# Substitutions in an antibody against a DUF1398 protein

An aspartate, flanked by a serine and an asparagine, marked a loop on the target, a DUF1398 family protein from Bacillaceae. This loop and a nearby helix formed the site for an antibody Fv. Every structure and change in binding described here was computed, not measured.

Target sequence: MLDELSQRGINEYEIEVATGQATYKGVYKEFKTDSQVNLVVSDNFNRKKVLAAIANISLPFLAFLQEIAEAGIVSYRVLIQEKKVLYLGARGEEIEEQLKI

Starting antibody: VH: DVQLQESGPSLVKPSQTLSLTCSVTGDSITNDRWSWIRKFPGNRLEYMGFVNSSGRAKYNPSLKSRISITRDTSKNQYYLDLNSVTTEDTATYYCANKNLKYWGQGTLVTVSA VL: DIVLTQSPATLSVTPGNSVSLSCRASQSVDVLLHWYQQKSHESPRLLIKYATFRMSGIPSRFSGSGSGTDFTLSINSVETEDFGMYFCQQSYQQPRTFGGGTKLEIK

Predicted structure:
Amino acid sequence: MLDELSQRGINEYEIEVATGQATYKGVYKEFKTDSQVNLVVSDNFNRKKVLAAIANISLPFLAFLQEIAEAGIVSYRVLIQEKKVLYLGARGEEIEEQLKI
Amino acid sequence: DVQLQESGPSLVKPSQTLSLTCSVTGDSITNDRWSWIRKFPGNRLEYMGFVNSSGRAKYNPSLKSRISITRDTSKNQYYLDLNSVTTEDTATYYCANKNLKYWGQGTLVTVSA
Amino acid sequence: DIVLTQSPATLSVTPGNSVSLSCRASQSVDVLLHWYQQKSHESPRLLIKYATFRMSGIPSRFSGSGSGTDFTLSINSVETEDFGMYFCQQSYQQPRTFGGGTKLEIK
Repeated sequence: MLDELSQRGINEYEIEVATGQATYKGVYKEFKTDSQVNLVVSDNFNRKKVLAAIANISLPFLAFLQEIAEAGIVSYRVLIQEKKVLYLGARGEEIEEQLKI
Repeated sequence: DVQLQESGPSLVKPSQTLSLTCSVTGDSITNDRWSWIRKFPGNRLEYMGFVNSSGRAKYNPSLKSRISITRDTSKNQYYLDLNSVTTEDTATYYCANKNLKYWGQGTLVTVSA
Repeated sequence: DIVLTQSPATLSVTPGNSVSLSCRASQSVDVLLHWYQQKSHESPRLLIKYATFRMSGIPSRFSGSGSGTDFTLSINSVETEDFGMYFCQQSYQQPRTFGGGTKLEIK
């Protein structure tokens, strides 16, 4: 997945957790997907719940979004070349995940 | 262990306000979001709405003009007010957390003259 | 609102036999479909979240399957304690909605 995006010139993408809308960004271009869902993001940031959702590799995408929405994540960015994910809460809370090769 | 318990009147007259209290023990209500659900005769369930930890609420559009969900963090309680009730509001009312994992025992409220 | 249609409305079964309960959504809810059990005079109990993920403490004879619009709750070797109402519930779109329920009763 990430290798295919990098080969197409995409540097990063960001997911809006409430809607599942993705914004893909490259050096020359960006594009957005349609909204998929209408989730309610919790106003309580919960680091343990975020880490638990990340650790559960069997979660389908929208189930993952619901789990992190309930943990207070408003968006996350995938930085493709750096192989990391930045999760953002509403009050500036951040969690970094380093992706393994 | 999170436990929830509903309390309030079991009989309300038409046109009055139905008011219920949910008492939460085992955790602070600021650690979750809290909802009200009702079950009509005939087993139909309706999600009425919820209040978040900051006190903001979201409601089922079918109830928006009549419903209020509020909380008191010092008492660890949250509340349902349903205005202008009719006999069609007769139901068992449950409190639960927002994601419906923890439920109260339910309280039957009858709306009758 | 997303309508969830459960079938059958009533399912009679002899303990030890297996059953399947259906939930059909009026539009795709992806995997955001959850199953509850409600026994007489009790509150609902969450059995399965996200279509297939069994909650801690729920017996392994319960399993869920499906995605999109068609979902199934299966109970292998029904026990007498399993009789009661079963509801599906979607979290894909506000407001959350429930199916009309399936009553599981002794044959």

Numbering is sequential along each chain, without an antibody scheme. Antibody residues are labelled heavy or light, and all others belong to the target.

Initially, the heavy chain met the loop from Val40 to Asn44, including that aspartate, Asp43. The light chain reached Gln36, Val37, Val40 and the stretch from Ser58 to Glu67. Each mutant was built on, and compared with, the template: the best design so far.

## Heavy Thr30 to Ser and Ser53 to Arg

Together, these substitutions were predicted to weaken binding greatly. Heavy Thr30 had hydrogen-bonded to Asn44 through its backbone, and heavy Ser53 to both Asp43 and Asn44. The mutant could not be placed reliably, so crowding by arginine remained a guess.

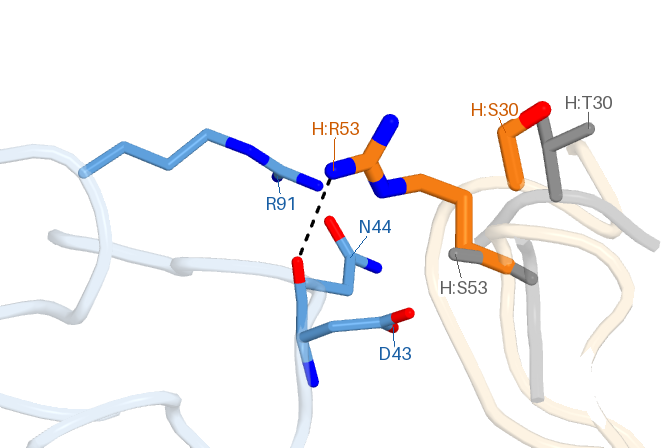
Heavy Thr30 to Ser and Ser53 to Arg near Asp43, Asn44 and Arg91, with old side chains gray, new ones orange and target residues blue. Each close-up shows one of several predicted models, with close polar atoms joined by dashes; a bond that most other predictions lack is treated as absent in the text.

## Heavy Asp32 to Leu and light Gln94 to Arg

Predicted affinity fell steeply. Heavy Asp32 had only grazed Asn44, while light Gln94 had rested against Val40. A charge beside that valine may have been costly, but no dependable complex emerged to show it.

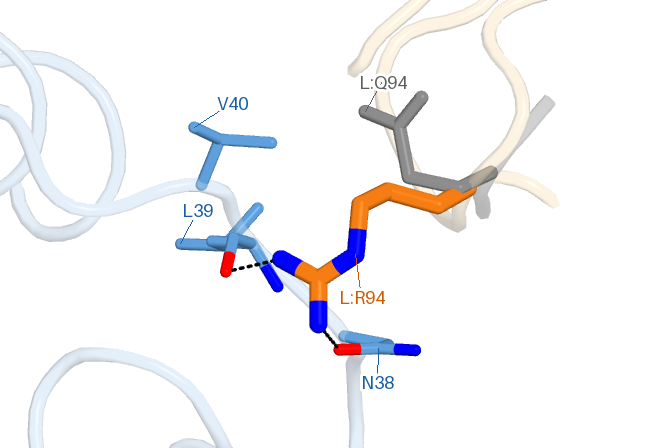
Light Gln94 to Arg beside Asn38, Leu39 and Val40.

## Heavy Phe50 to Leu and Asn52 to Ser

The calculation strongly disfavored this pair. Heavy Phe50 had brushed Val40, and heavy Asn52 had lain against Asp43. The smaller replacements perhaps left gaps, although the mutant's position was uncertain.

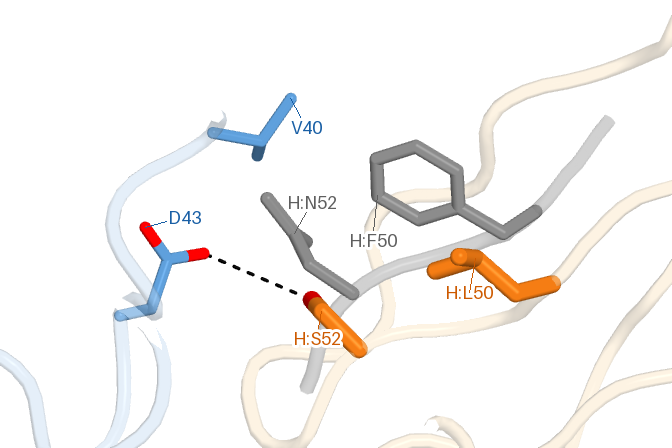
Heavy Phe50 to Leu and Asn52 to Ser, with Val40 and Asp43.

## Light Tyr50 to Thr

This substitution alone sharply lowered predicted affinity. The tyrosine had covered Leu59, Ala63, Gln66 and Glu67, hydrogen-bonding to the last. No reliable pose resulted, but threonine was probably too short to span that surface.

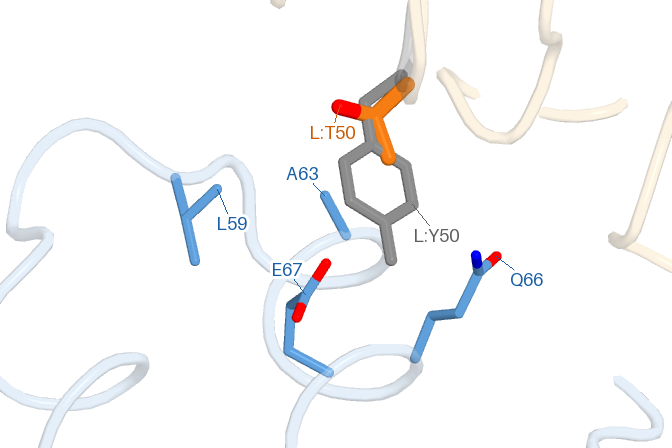
Light Tyr50 to Thr facing Leu59, Ala63, Gln66 and Glu67.

## Light Asp30 to Pro

Proline was predicted to weaken binding severely. The aspartate, in CDR-L1, had leaned on Leu62. Proline restricts the backbone and may have distorted this loop, though the complex was too uncertain to tell.

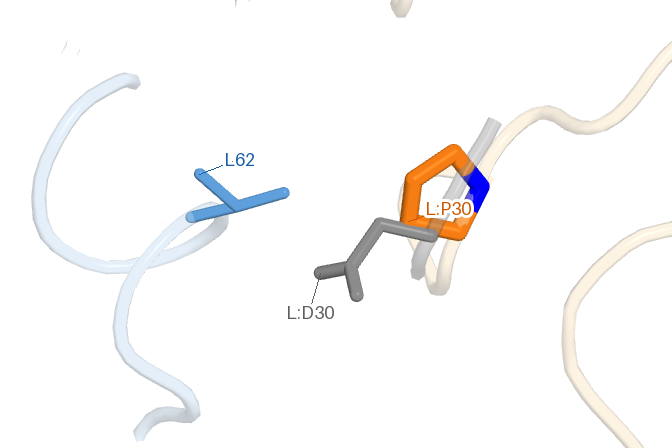
Light Asp30 to Pro next to Leu62.

## Light Phe53 to Tyr and Tyr92 to Val

Predicted affinity rose, and this mutant became the template. Light Tyr53 kept the ring's contacts with Leu59 and Pro60 and added hydrogen bonds to the side chain and backbone of Ser58, as its hydroxyl allowed. Light Val92 still met Val37, but traded the tyrosine's Leu62 contact and bond to the Gln36 backbone for a backbone-to-backbone hydrogen bond with Asn38.

Elsewhere, heavy Ser54 lost its backbone bond to Asp43, and heavy Lys98 settled against Glu70, near the like charge of target Lys49. Either substitution, or both, could have supplied the gain.

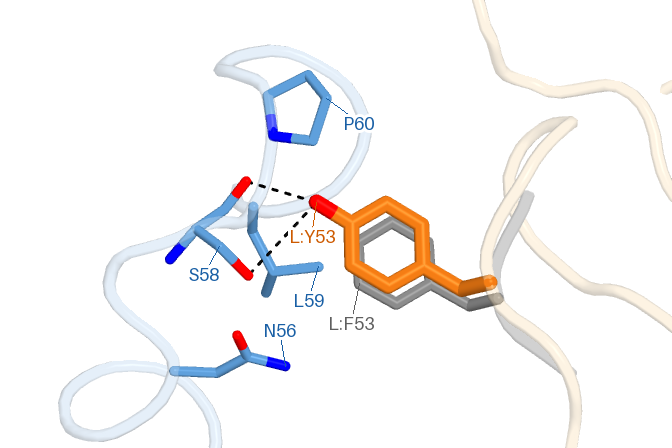
Light Phe53 to Tyr among Asn56, Ser58, Leu59 and Pro60.

## Heavy Asp32 to Ser and Ser53 to Arg

This combination was heavily disfavored by the calculation. Heavy position 32 still only skimmed Asn44. Heavy Ser53 had made little contact in this template, whereas arginine hydrogen-bonded to Asp43 but approached the positive Arg91. Heavy Thr30 and heavy Asn52 lost their bonds to Asn44 and Asp43, respectively. Repulsion and these losses plausibly outweighed the new bonds.

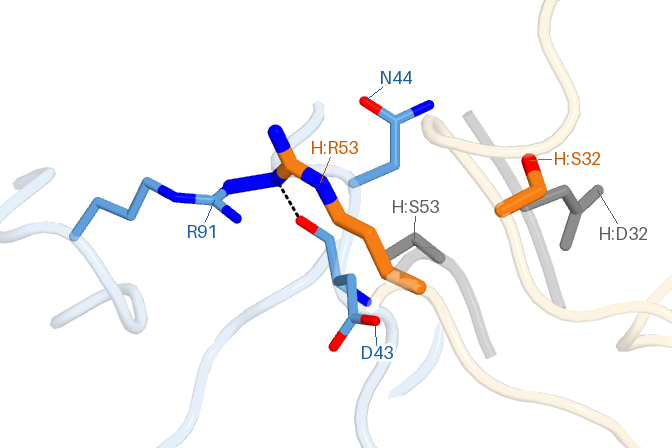
Heavy Asp32 to Ser and Ser53 to Arg near Asp43, Asn44 and Arg91, with the old antibody overlaid on the new pose.

## Heavy Asp32 to Asn and light Tyr50 to Phe

Predicted affinity dropped far below the template's. Without the hydroxyl, light Phe50 stayed on the helix but lost the Glu67 hydrogen bond and the Leu59 contact. Heavy Asn32, like the aspartate, hardly reached Asn44, and heavy Ser54 regained its backbone bond to Asp43. The missing hydroxyl was a plausible cause, but so was the missing charge.

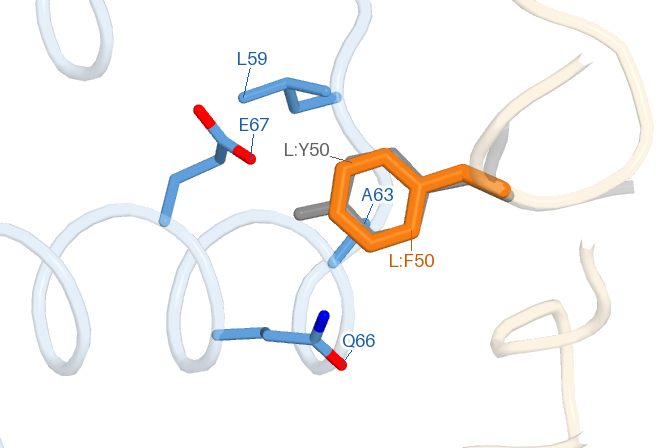
Light Tyr50 to Phe, with Leu59, Ala63, Gln66 and Glu67.

## Heavy Ser53 to Arg

On its own, arginine was predicted to weaken binding greatly. The serine had sat at the edge of Asp43 and Asn44. Although no trustworthy pose emerged, the result suggested that arginine had also burdened both earlier pairs containing it.

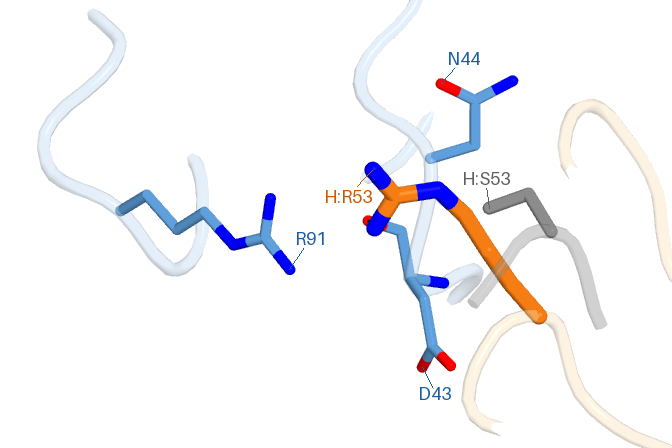
Heavy Ser53 to Arg beside Asp43, Asn44 and Arg91.

## Heavy Ser53 to His and light Tyr53 to His

The calculation strongly disfavored the two histidines. Heavy His53 engaged more than serine had, hydrogen-bonding to Ser42 and pressing on Asp43 and Asn44. Light His53, however, lost the tyrosine's hold on Ser58, Leu59 and Pro60. Heavy Asn99 replaced heavy Lys98 at Glu70, and heavy Thr30 released Asn44. The new contacts apparently could not repay the losses.

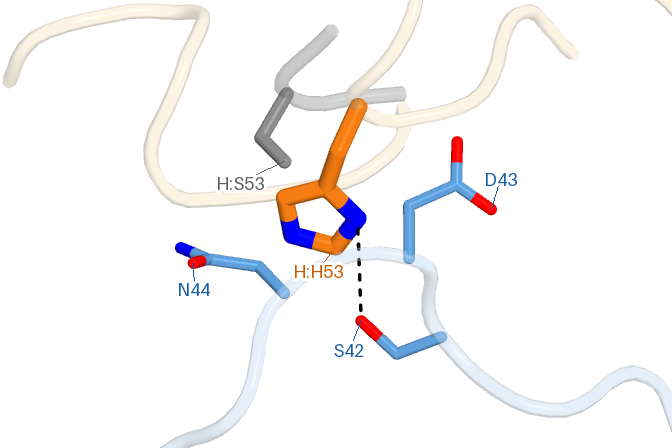
Heavy Ser53 to His near Ser42, Asp43 and Asn44.

## Heavy Asp32 to Leu

Predicted affinity fell sharply with leucine alone. Old and new side chains both merely brushed Asn44, so the contacts did not explain the result.

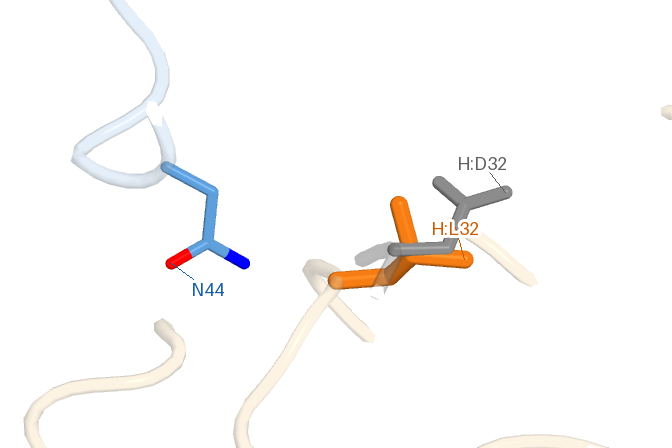
Heavy Asp32 to Leu next to Asn44.

## Light Val92 to Glu

Glutamate was predicted to weaken binding by a wide margin. The valine, in CDR-L3, had nestled against Val37 and paired its backbone with Asn38. A carboxylate probably suited the nonpolar Val37 poorly, though the mutant's placement was unresolved.

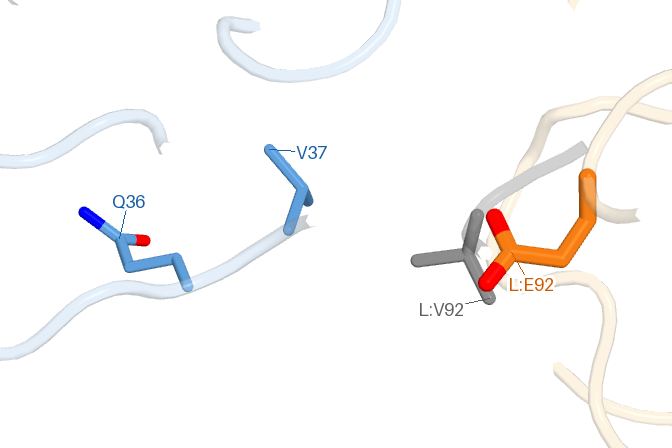
Light Val92 to Glu beside Gln36 and Val37.

## Heavy Lys98 to Phe

This substitution was favored by the calculation and joined the template. The CDR-H3 lysine had touched Glu70 but lain close to target Lys49. Phenylalanine removed that pairing of positive charges and rested on Val40, a suitable nonpolar partner, and both effects probably helped. Heavy Arg33 regained a hydrogen bond to the Val40 backbone, and the backbones of heavy Ser53 and heavy Ser54 bonded to Asp43, while heavy Asn52 lost its bond there.

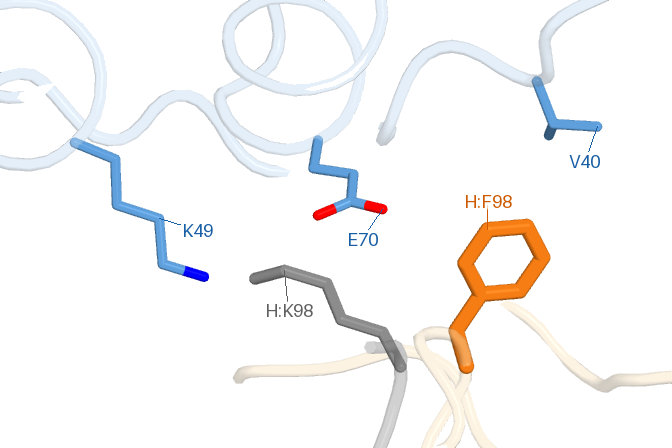
Heavy Lys98 to Phe, with target Val40, Lys49 and Glu70.

## Heavy Arg33 to Lys and light Asp30 to Arg

Predicted affinity fell a long way. Heavy Lys33 touched Val40 and Ser42 but lacked the arginine's bond to the Val40 backbone. Light Arg30 met Leu62 as aspartate had, despite the reversed charge, while light Tyr53 lost its bond to the Ser58 side chain. The lost bonds may have mattered, but neither substitution was tested alone.

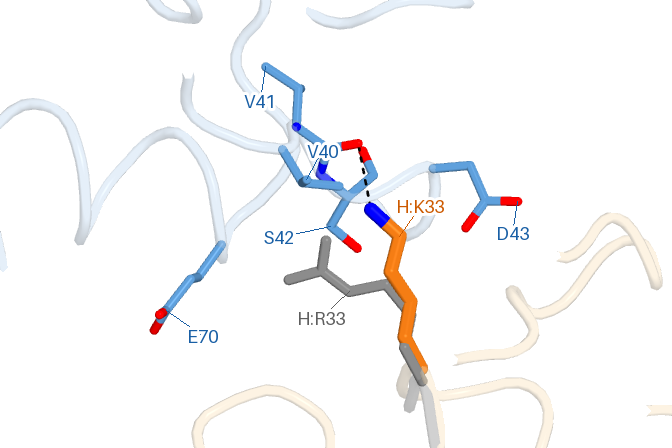
Heavy Arg33 to Lys near Val40, Val41, Ser42 and Asp43.

## Light Ser91 to Arg and Gln94 to Phe

These CDR-L3 substitutions were predicted to weaken binding drastically. Light Ser91 had hydrogen-bonded to Gln66, and light Gln94 had contacted Val40. The bulkier replacements may not have fitted, but there was no credible pose to inspect.

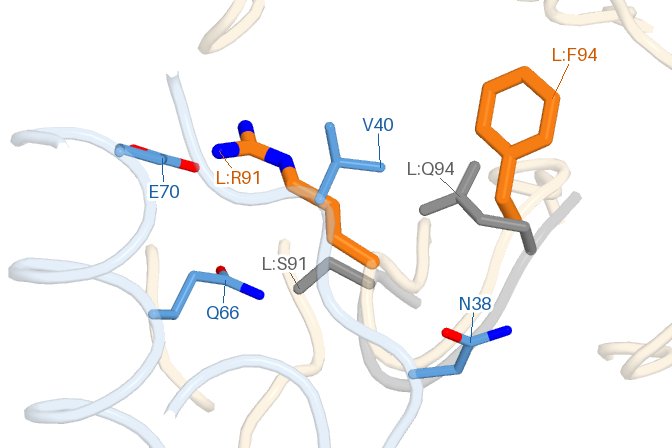
Light Ser91 to Arg and Gln94 to Phe among Asn38, Val40, Gln66 and Glu70.

## Heavy Arg33 to Lys and Asn99 to Pro

This pair was predicted to strengthen binding and was kept. Where arginine had bonded to the Val40 backbone, heavy Lys33 lay against Val40, bonded to the Val41 backbone and formed a salt bridge with Asp43. Heavy Pro99 pressed on Glu70, which asparagine had scarcely reached. Heavy Asp32 gained hydrogen bonds to Ser42 and the Asp43 backbone, while heavy Thr30 and heavy Ser53 lost theirs to Asn44, and heavy Asn52 left Asp43.

The same lysine had made no salt bridge when paired with light Arg30, so its value seemed to depend on context, perhaps on proline shaping CDR-H3.

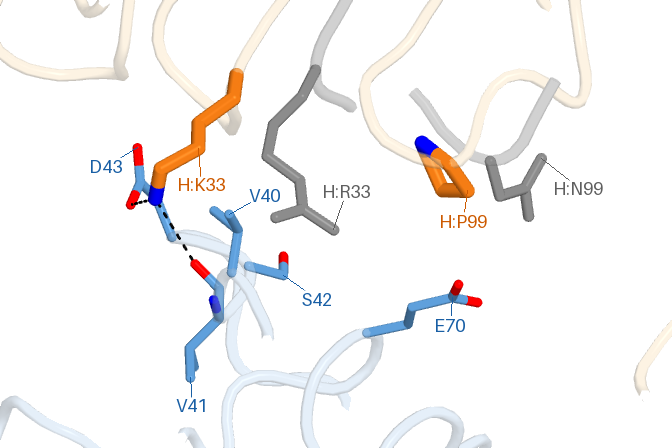
Heavy Arg33 to Lys and Asn99 to Pro, with Val40, Val41, Ser42, Asp43 and Glu70.

## The final design and what the target wanted

That mutant was the best overall, with predicted affinity far above the start. It carried light Phe53 to Tyr, light Tyr92 to Val, heavy Lys98 to Phe, heavy Arg33 to Lys and heavy Asn99 to Pro.

Final antibody: VH: DVQLQESGPSLVKPSQTLSLTCSVTGDSITNDKWSWIRKFPGNRLEYMGFVNSSGRAKYNPSLKSRISITRDTSKNQYYLDLNSVTTEDTATYYCANFPLKYWGQGTLVTVSA VL: DIVLTQSPATLSVTPGNSVSLSCRASQSVDVLLHWYQQKSHESPRLLIKYATYRMSGIPSRFSGSGSGTDFTLSINSVETEDFGMYFCQQSVQQPRTFGGGTKLEIK

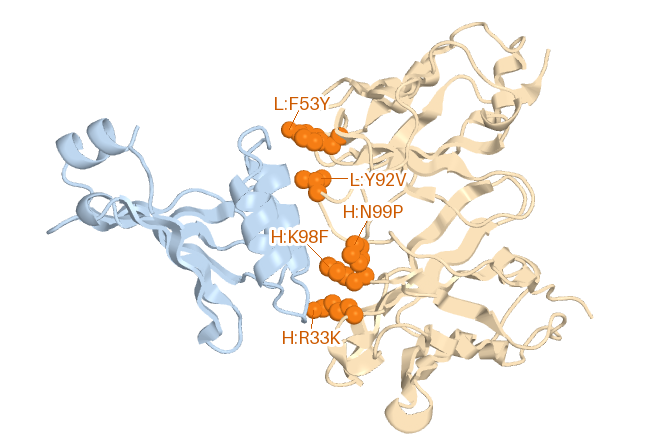
The final complex, with the target pale blue, the antibody pale orange and the substituted side chains as orange spheres.

Along the loop from Val37 to Asp43, the predictions favored nonpolar side chains against the valines, supplied by light Val92 and heavy Phe98, together with hydrogen bonds to the target's backbone. At the loop's polar end they favored aspartate at heavy 32, a small serine at heavy 53, and lysine at heavy 33 when accompanied by heavy Pro99.

Around the helix, they favored tyrosines at light 50 and light 53, each offering a ring for packing and a hydroxyl for Glu67 or Ser58, respectively. Light Ser91 bonded to Gln66, and light Lys49, never varied, paired with Glu67 and Glu70.

The substitutions that the predictions most clearly advised against were those disfavored alone: arginine at heavy 53, leucine at heavy 32, threonine at light 50, proline at light 30 and glutamate at light 92. Extra bulk at light 91 and light 94, and positive charge near target Lys49, also appeared unwelcome, on less direct evidence.